# Side-chain swaps in a minibinder against an excinuclease domain protein

Our target was the excinuclease ABC C subunit domain protein from Cyanobacteriota.

Target sequence: MPTNDSDLQIQARRILDAIAFIPFEQCQPLTRGFETIPARPGIYAIRHRTDGLLYIGKTKSLRGRFSGGHKAFLWAWLDKYSAEDIRIAVQTISHWQNPALLLELEAIILRATEPPYNVQIPTEM

Starting binder sequence: SEAEARREVRRGMRPAGLPPAKFRAGLRLFHEAGRQVQAERPRLSKILTPWEISEYLGELAEEYWEKAGVKLTKAQKRVVLAEFLRQQ

This is the structural model for those sequences.
């Protein structure tokens, strides 16, 4: 059965429910070693306790994505946020999923949420 | 090219009156610190949170900007800091 926009919207909503709309207290705090975060592909959200959703991204390894820092954490630091008010929520995605499907799901999610840190870096073009 | 675009962004962020060589030296120091952090990631991730790694890099950049008399807007700081992590 061919995938259509309705199916993609349903899948995107399920992902959003798992990472953007769960209570902040159920999101994972920033820890050393990242042992509570699976080393698997997935989509993730960076959440602020009171200002809500800051950033959504995708990665081949959820655990690996955060080991060297992240631009969203640098920008949150510039905005004077405290580390204790930042958590993450993740949703694993199967390895064999079509990469084009993942890009479409990400696009639907970003259009629906417009997180403040999901912006392009300015250029002089 | 992308390299040319990055050079233009960096050139536009240089404060009036700061010699170009001084500005470039500061950016090199910041990028070198970032590369060292990335090379040590497996060990650092066991003793620092991802916030602490990001905070350390941000504090180094602010210290450099303050000592050099560089005044950047928040938007300009976002570009410079994100440029560091793009090299991953």
């Amino acid at each position: 059965m061919p995938t259509n926009d309705s199916d993609l919207q349903i899948q995107a909503r399920r992902i959003l429910d798992a990472i953007a709309f769960i209570p902040f207290e159920q999101c994972q705090p920033l820890t050393r070693g990242f042992e509570t975060i699976p080393a698997r592909p997935g989509i993730y959200a960076i959440r602020h306790r009171t200002d809500g959703l800051l950033y959504i991204g995708k990665t081949k390894s959820l655990r690996g994505r955060f080991s060297g820092g992240h631009k969203a954490f640098l920008w949150a630091w510039l905005d004077k946020y405290s580390a204790e008010d930042i958590r993450i929520a993740v949703q694993t995605i199967s390895h064999w999923q079509n990469p084009a499907l993942l890009l479409e799901l990400e696009a639907i999610i970003l259009r629906a949420t417009e997180p403040p840190y999901n912006v392009q870096i300015p250029t002089e073009m | 090219s992308e390299a040319e675009a990055r050079r233009e962004v960096r050139r536009g962020m240089r404060p009036a009156g700061l010699p170009p060589a001084k500005f470039r030296a500061g950016l090199r120091l910041f990028h070198e610190a970032g590369r060292q952090v990335q090379a040590e990631r497996p060990r650092l991730s066991k003793i620092l949170t991802p916030w602490e790694i990001s905070e350390y890099l941000g504090e180094l950049a602010e210290e450099y900007w303050e000592k050099a008399g560089v005044k950047l807007t928040k938007a300009q700081k976002r570009v410079v800091l994100a440029e560091f992590l793009r090299q991953q």

Every structure and binding outcome here was predicted by computation, and none was measured.

## 1. Candidate E62D+R78A

Let's begin with two charged binder residues. E62, on helix 3, lay against target W77. R78, on helix 4, met target W75 through packing and a backbone hydrogen bond, and formed a salt bridge with target D79.

This candidate's predicted affinity was far lower than that of the starting design, which remained the parent sequence. No reliable bound arrangement emerged. Removing the salt bridge was a plausible cause, but either swap could have contributed.

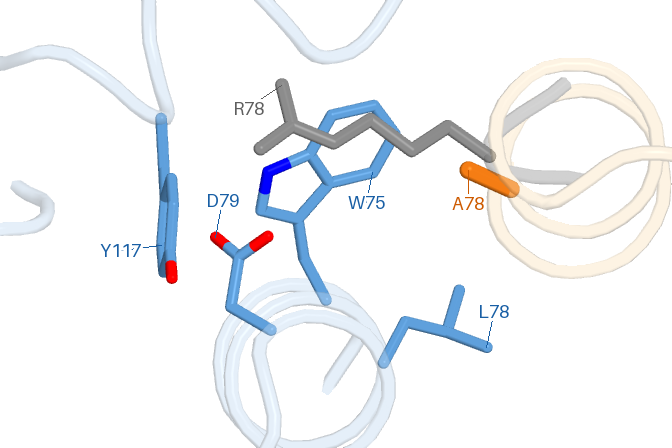
R78A near target W75, L78 and D79, with the old side chain gray, the new one orange and target residues blue. Dashes in these pictures mark polar contacts in a single prediction; the text counts only contacts that most of the models share.

## 2. Candidate P50W+L81M

Binder P50, on helix 3, nestled among target L30, F34, F66 and F73. Binder L81, on helix 4, touched target L74.

Now, when it came to P50W+L81M, predicted binding got worse. The tryptophan reached target I37 and I88 and hydrogen-bonded to the F66 backbone, but left L30. The methionine added target W75 and L78. Binder S45 lost its backbone hydrogen bond with target G33, so the extra bulk may have disturbed the neighboring fit.

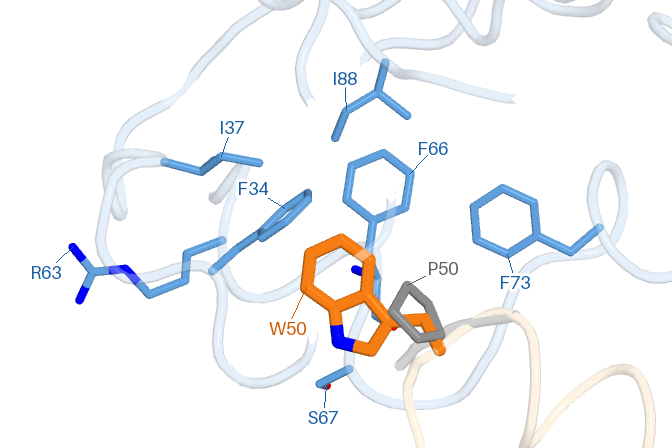
P50W among target F34, I37, F66, F73 and I88.

## 3. Candidate W51F

Next door, binder W51 occupied a largely hydrophobic patch: target L30, F73, A76, W77, Y81, S82, A83 and I86.

In the W51F variant, the binder's modelled hold was far stronger, and this became the parent sequence. The phenylalanine gave up target W77 and Y81, and the binder shifted, bringing its L57 onto target L74 and its E59 into a hydrogen bond with target W77. The smaller ring probably let helix 3 settle more comfortably.

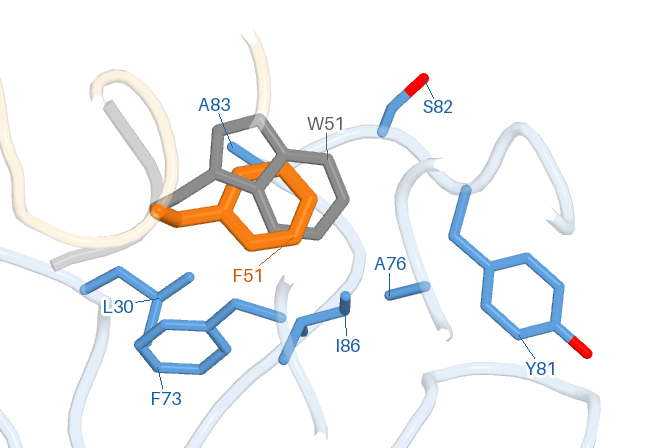
W51F among target L30, F73, A76, Y81 and I86.

## 4. Candidate L57R+L85M

Here we had two binder leucines: L57, on helix 3, against target L74, and L85, on helix 4, against target K71 and W75.

L57R+L85M made predicted binding weaker. The methionine kept its partners and added target I121, whereas the arginine only grazed target L74. A charge beside that greasy side chain may have been the problem, though the swaps were not tested separately.

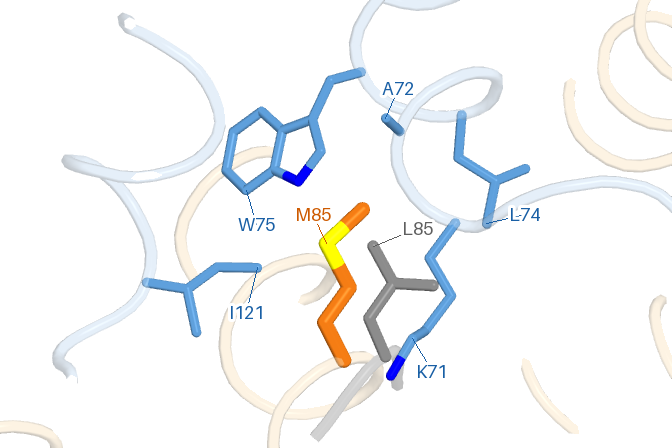
L85M beside target K71, W75 and I121.

## 5. Candidate K46D+G58S

Binder K46, on helix 2, just brushed target R32. Binder G58, on helix 3, made only faint contact with target L74 and W77.

Computed affinity after K46D+G58S was greatly reduced. The aspartate hardly engaged target R32. The serine pressed on target W77, which lost its hydrogen bond to binder E59. Perhaps even a small side chain crowded this spot, although the charge reversal could also have mattered.

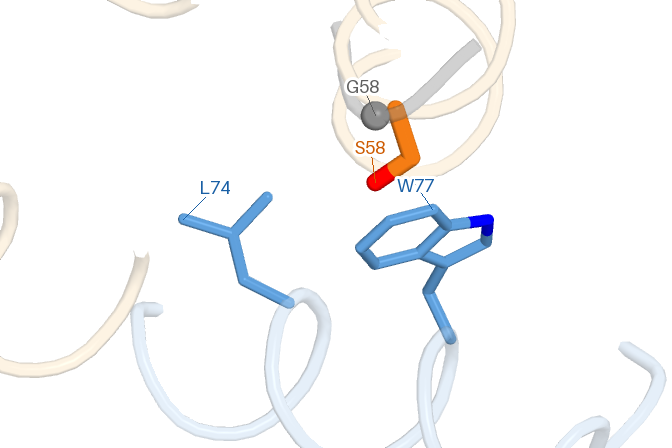
G58S facing target L74 and W77.

## 6. Candidate G58P

What about proline alone in place of that glycine, at the fringe of target L74 and W77?

The predicted effect of G58P was reduced target engagement relative to the parent sequence. Proline contacted both target residues, but binder S54 and L57 came off target L74. I would suspect crowding, helix strain, or both, since proline lacks the backbone hydrogen that helices use for bonding.

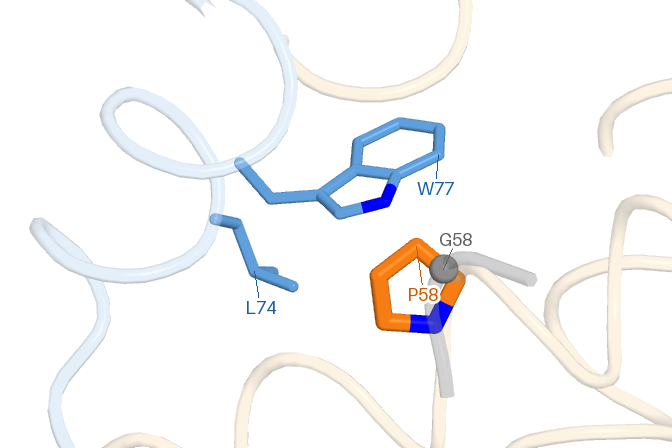
G58P facing target L74 and W77.

## 7. Candidate I47T+L81Y

Binder I47, on helix 2, skimmed target R32, while binder L81 now rested across target L74, W75 and L78.

Judging by the prediction, this candidate's affinity was far below that of the parent sequence. The threonine stayed peripheral. The tyrosine kept target L78 but traded L74 and W75 for W77. Binder L57 and F84 also left target L74, and binder E59 lost its hydrogen bond, suggesting that the large, polar-tipped ring fitted poorly.

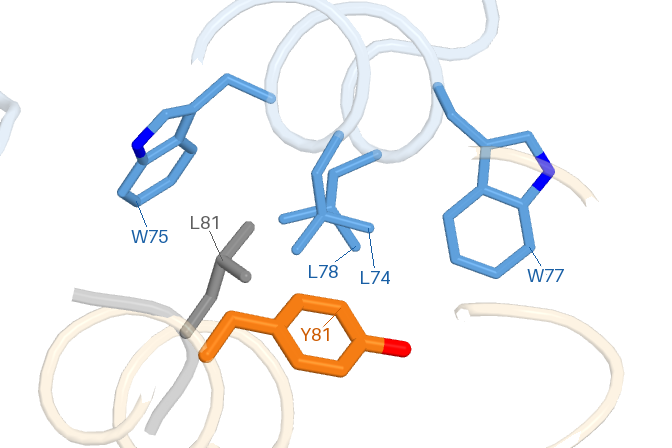
L81Y beside target L74, W75, W77 and L78.

## 8. Candidate F30W+L81V

This pair enlarged binder F30, on helix 2, which scarcely reached target L74, and shortened binder L81, which covered target L74, W75 and L78.

When it came to F30W+L81V, modelled binding got much worse. The tryptophan reached target L74 and W77, but the valine retained only target L78, and binder E59's hydrogen bond disappeared. Valine may have been too short, or tryptophan too intrusive.

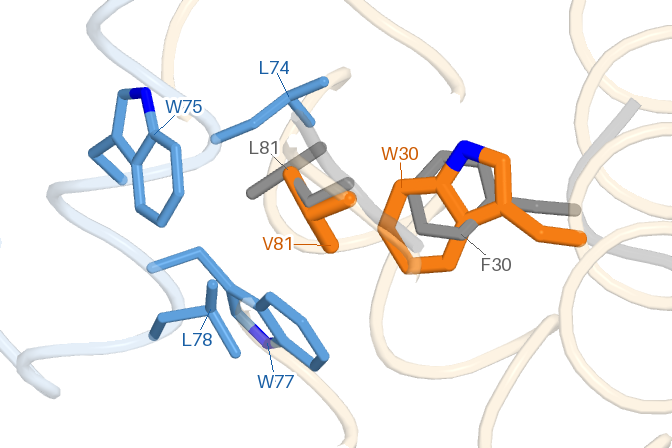
F30W+L81V around target L74, W75, W77 and L78.

## 9. Candidate G58P+F84W

Binder G58, lightly touching target L74 and W77, was swapped again, this time alongside binder F84, which leaned on target L74 from helix 4.

In this variant, the binder's predicted hold was far weaker. Proline again met both target residues, tryptophan kept target L74, and binder F51 lost target S82. Proline had already been unfavorable alone, but these contacts did little to explain the larger drop.

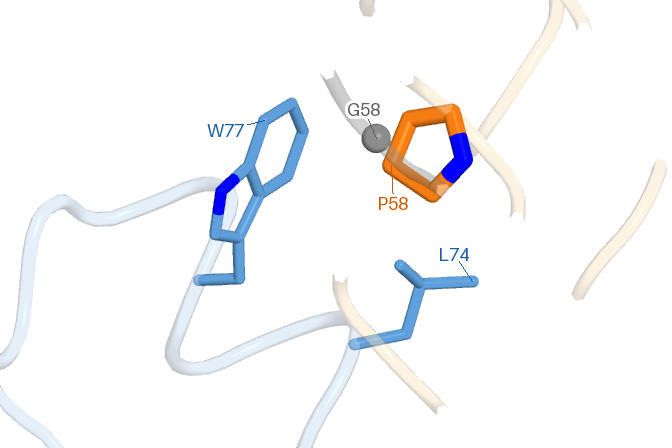
G58P, from the paired swap, near target L74 and W77.

## 10. Candidate R78A+F84I

Both swaps fell on binder helix 4. R78 lay along target W75 and L78 and paired with target D79, while binder F84 touched target L74.

R78A+F84I made computed binding much weaker. The alanine kept only target W75, the isoleucine found no lasting partner, and binder E59 lost its hydrogen bond. Both candidates containing R78A had now fared badly, which hinted at the arginine's value without isolating it.

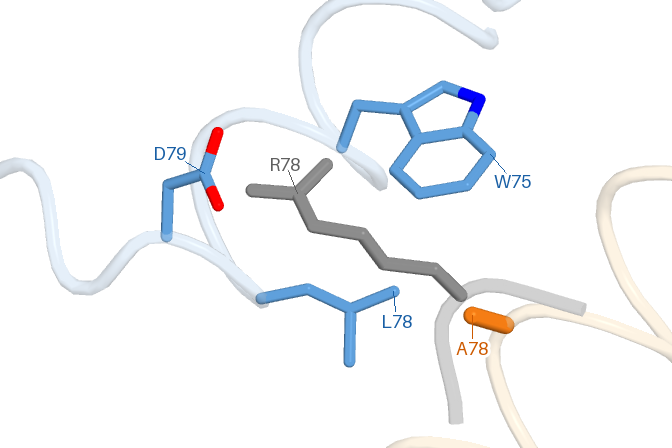
R78A opposite target W75, L78 and D79.

## 11. Candidate R41I+E55V

Binder R41, on helix 2, hovered at the edge of target G68 and G69. Binder E55, on helix 3, sat against target W77.

Predicted affinity after R41I+E55V was improved, and both swaps joined the parent sequence. The isoleucine settled on target G68, as did binder I53, and the valine kept target W77. Binder S54 regained a hydrogen bond to the backbone of target H70. Nonpolar side chains plausibly suited these uncharged surfaces, though neither swap could claim the credit alone.

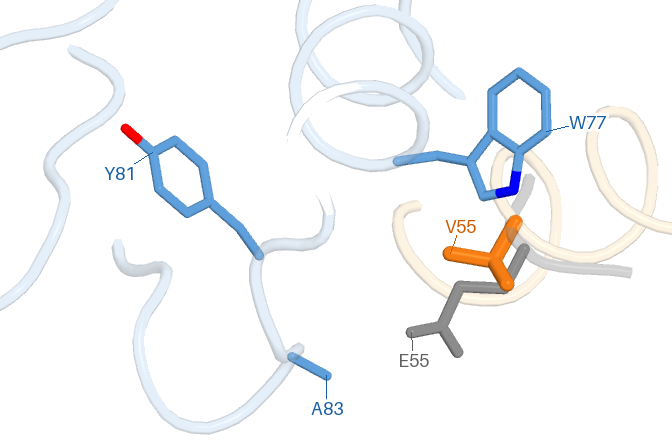
E55V near target W77, Y81 and A83.

## 12. Candidate I53L+E59D

On binder helix 3, I53 rested on target G68, and E59 hydrogen-bonded to target W77.

The modelled effect of I53L+E59D was reduced engagement compared with the parent sequence. Both interactions survived, so the contacts offered no clear explanation. The binder did shift, possibly to accommodate aspartate's shorter reach.

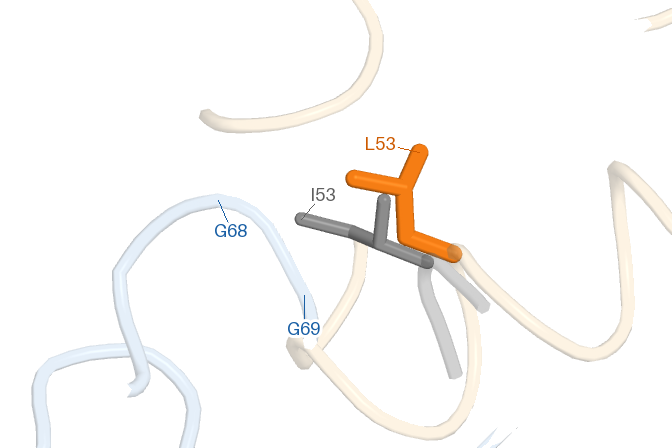
I53L beside target G68 and G69.

## 13. Candidate P15R+I41L

Binder P15, on helix 1, had no consistent contact with the target, and binder I41 touched target G68.

Seemingly, this candidate's predicted affinity was higher than that of the parent sequence, so both swaps were carried forward. The leucine kept target G68, and the arginine found no steady partner. Elsewhere, binder A5 gained a backbone hydrogen bond to target Q120, and binder E8 met target I121. Removing proline may have repositioned helix 1, though leucine's share remained unknown.

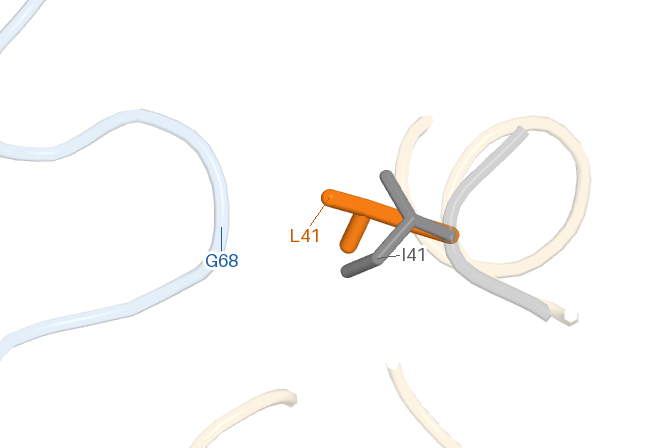
I41L beside target G68.

## 14. Candidate I53L+R78P

Binder I53 still touched target G68. Binder R78 now contacted target W75, L78 and E124, formed a salt bridge with D79, and hydrogen-bonded to the P122 backbone.

Now, with I53L+R78P, predicted binding got far worse. The leucine touched target G68 and G69, while the proline met only target W75 and I121. The binder moved, and helix 1 lost its contacts. The likely reason was that proline removed arginine's polar interactions and strained helix 4.

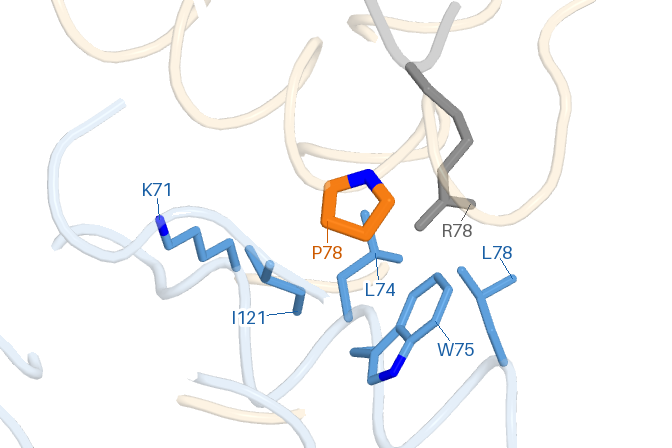
R78P near target W75, L78 and I121, with the old binder superimposed on the new pose.

## 15. Candidate V37A

Binder V37 sat on helix 2, without a regular partner on the target.

In the V37A variant, the binder's expected hold was essentially unchanged, and the parent sequence stayed. Alanine made no steady contact either, so this position probably contributed little to the interface.

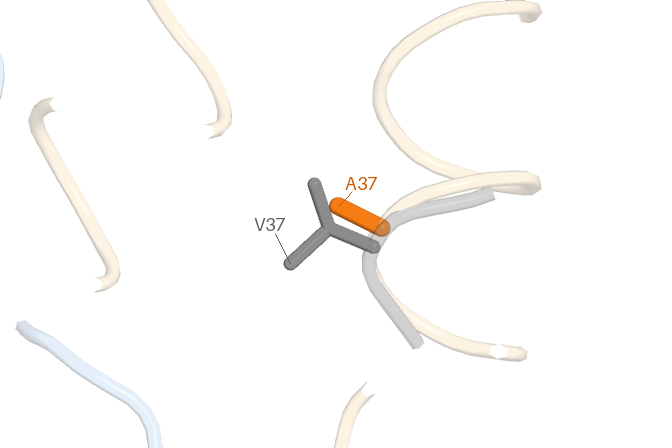
V37A, with no target residue close enough to draw.

## 16. Candidate I53L

Here binder I53, lying against target G68, was swapped by itself.

I53L made predicted binding no different, or nearly so, and was not kept. Leucine held on to target G68, although binder L41 lost it. This suggested that E59D and R78P drove the earlier paired losses, with more doubt for E59D, whose parent sequence differed.

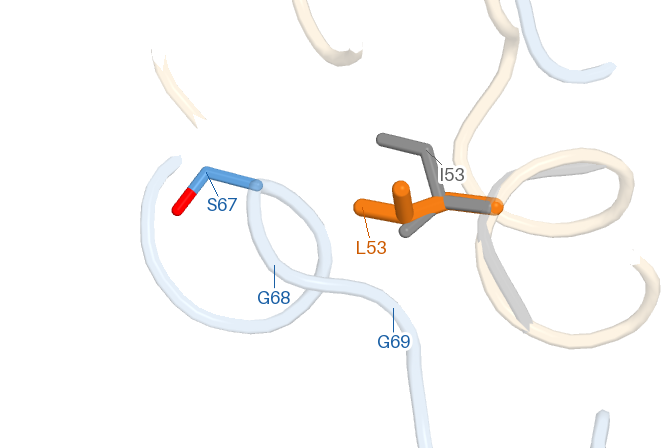
I53L near target S67, G68 and G69.

## What the predictions favored

The best design overall was candidate 13, carrying P15R+R41L+W51F+E55V relative to the start. Its predicted binding was far better than the starting design's, and its interface was modelled with confidence.

Final binder sequence: SEAEARREVRRGMRRAGLPPAKFRAGLRLFHEAGRQVQAELPRLSKILTPFEISVYLGELAEEYWEKAGVKLTKAQKRVVLAEFLRQQ

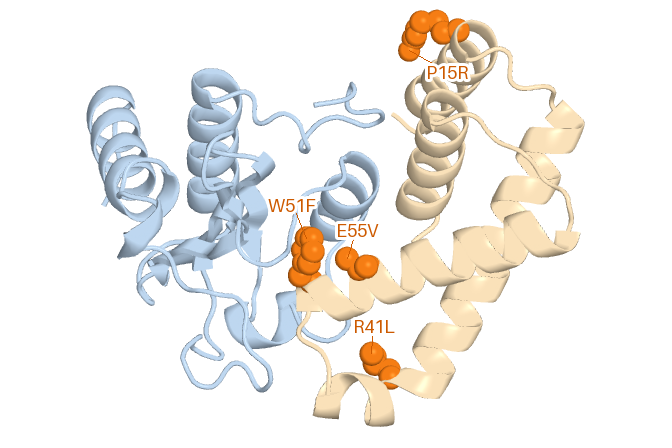
The whole final complex, with the target pale blue, the binder pale orange and side chains that differ from the start as orange spheres.

So what did this target want? On binder helix 3, the predictions favored compact P50 and phenylalanine at 51 against the hydrophobic patch around target F73, with tryptophan disfavored at 51 and possibly at 50. Around target L74 and W77, they favored nonpolar binder V55 and L57, glycine at 58, and a hydrogen bond from E59.

On binder helix 4, they favored long, positive R78 opposite target D79, with binder L81 and L85 covering the surface around target W75. Near target G68, they favored aliphatic side chains at binder positions 41 and 53.

The things to avoid were proline at binder positions 58 and 78, a charge at 57, a shortened side chain at 59 or 78, and a reshaped one at 81. Most of these preferences came from paired swaps, so the firmest were phenylalanine over tryptophan at 51 and glycine over proline at 58.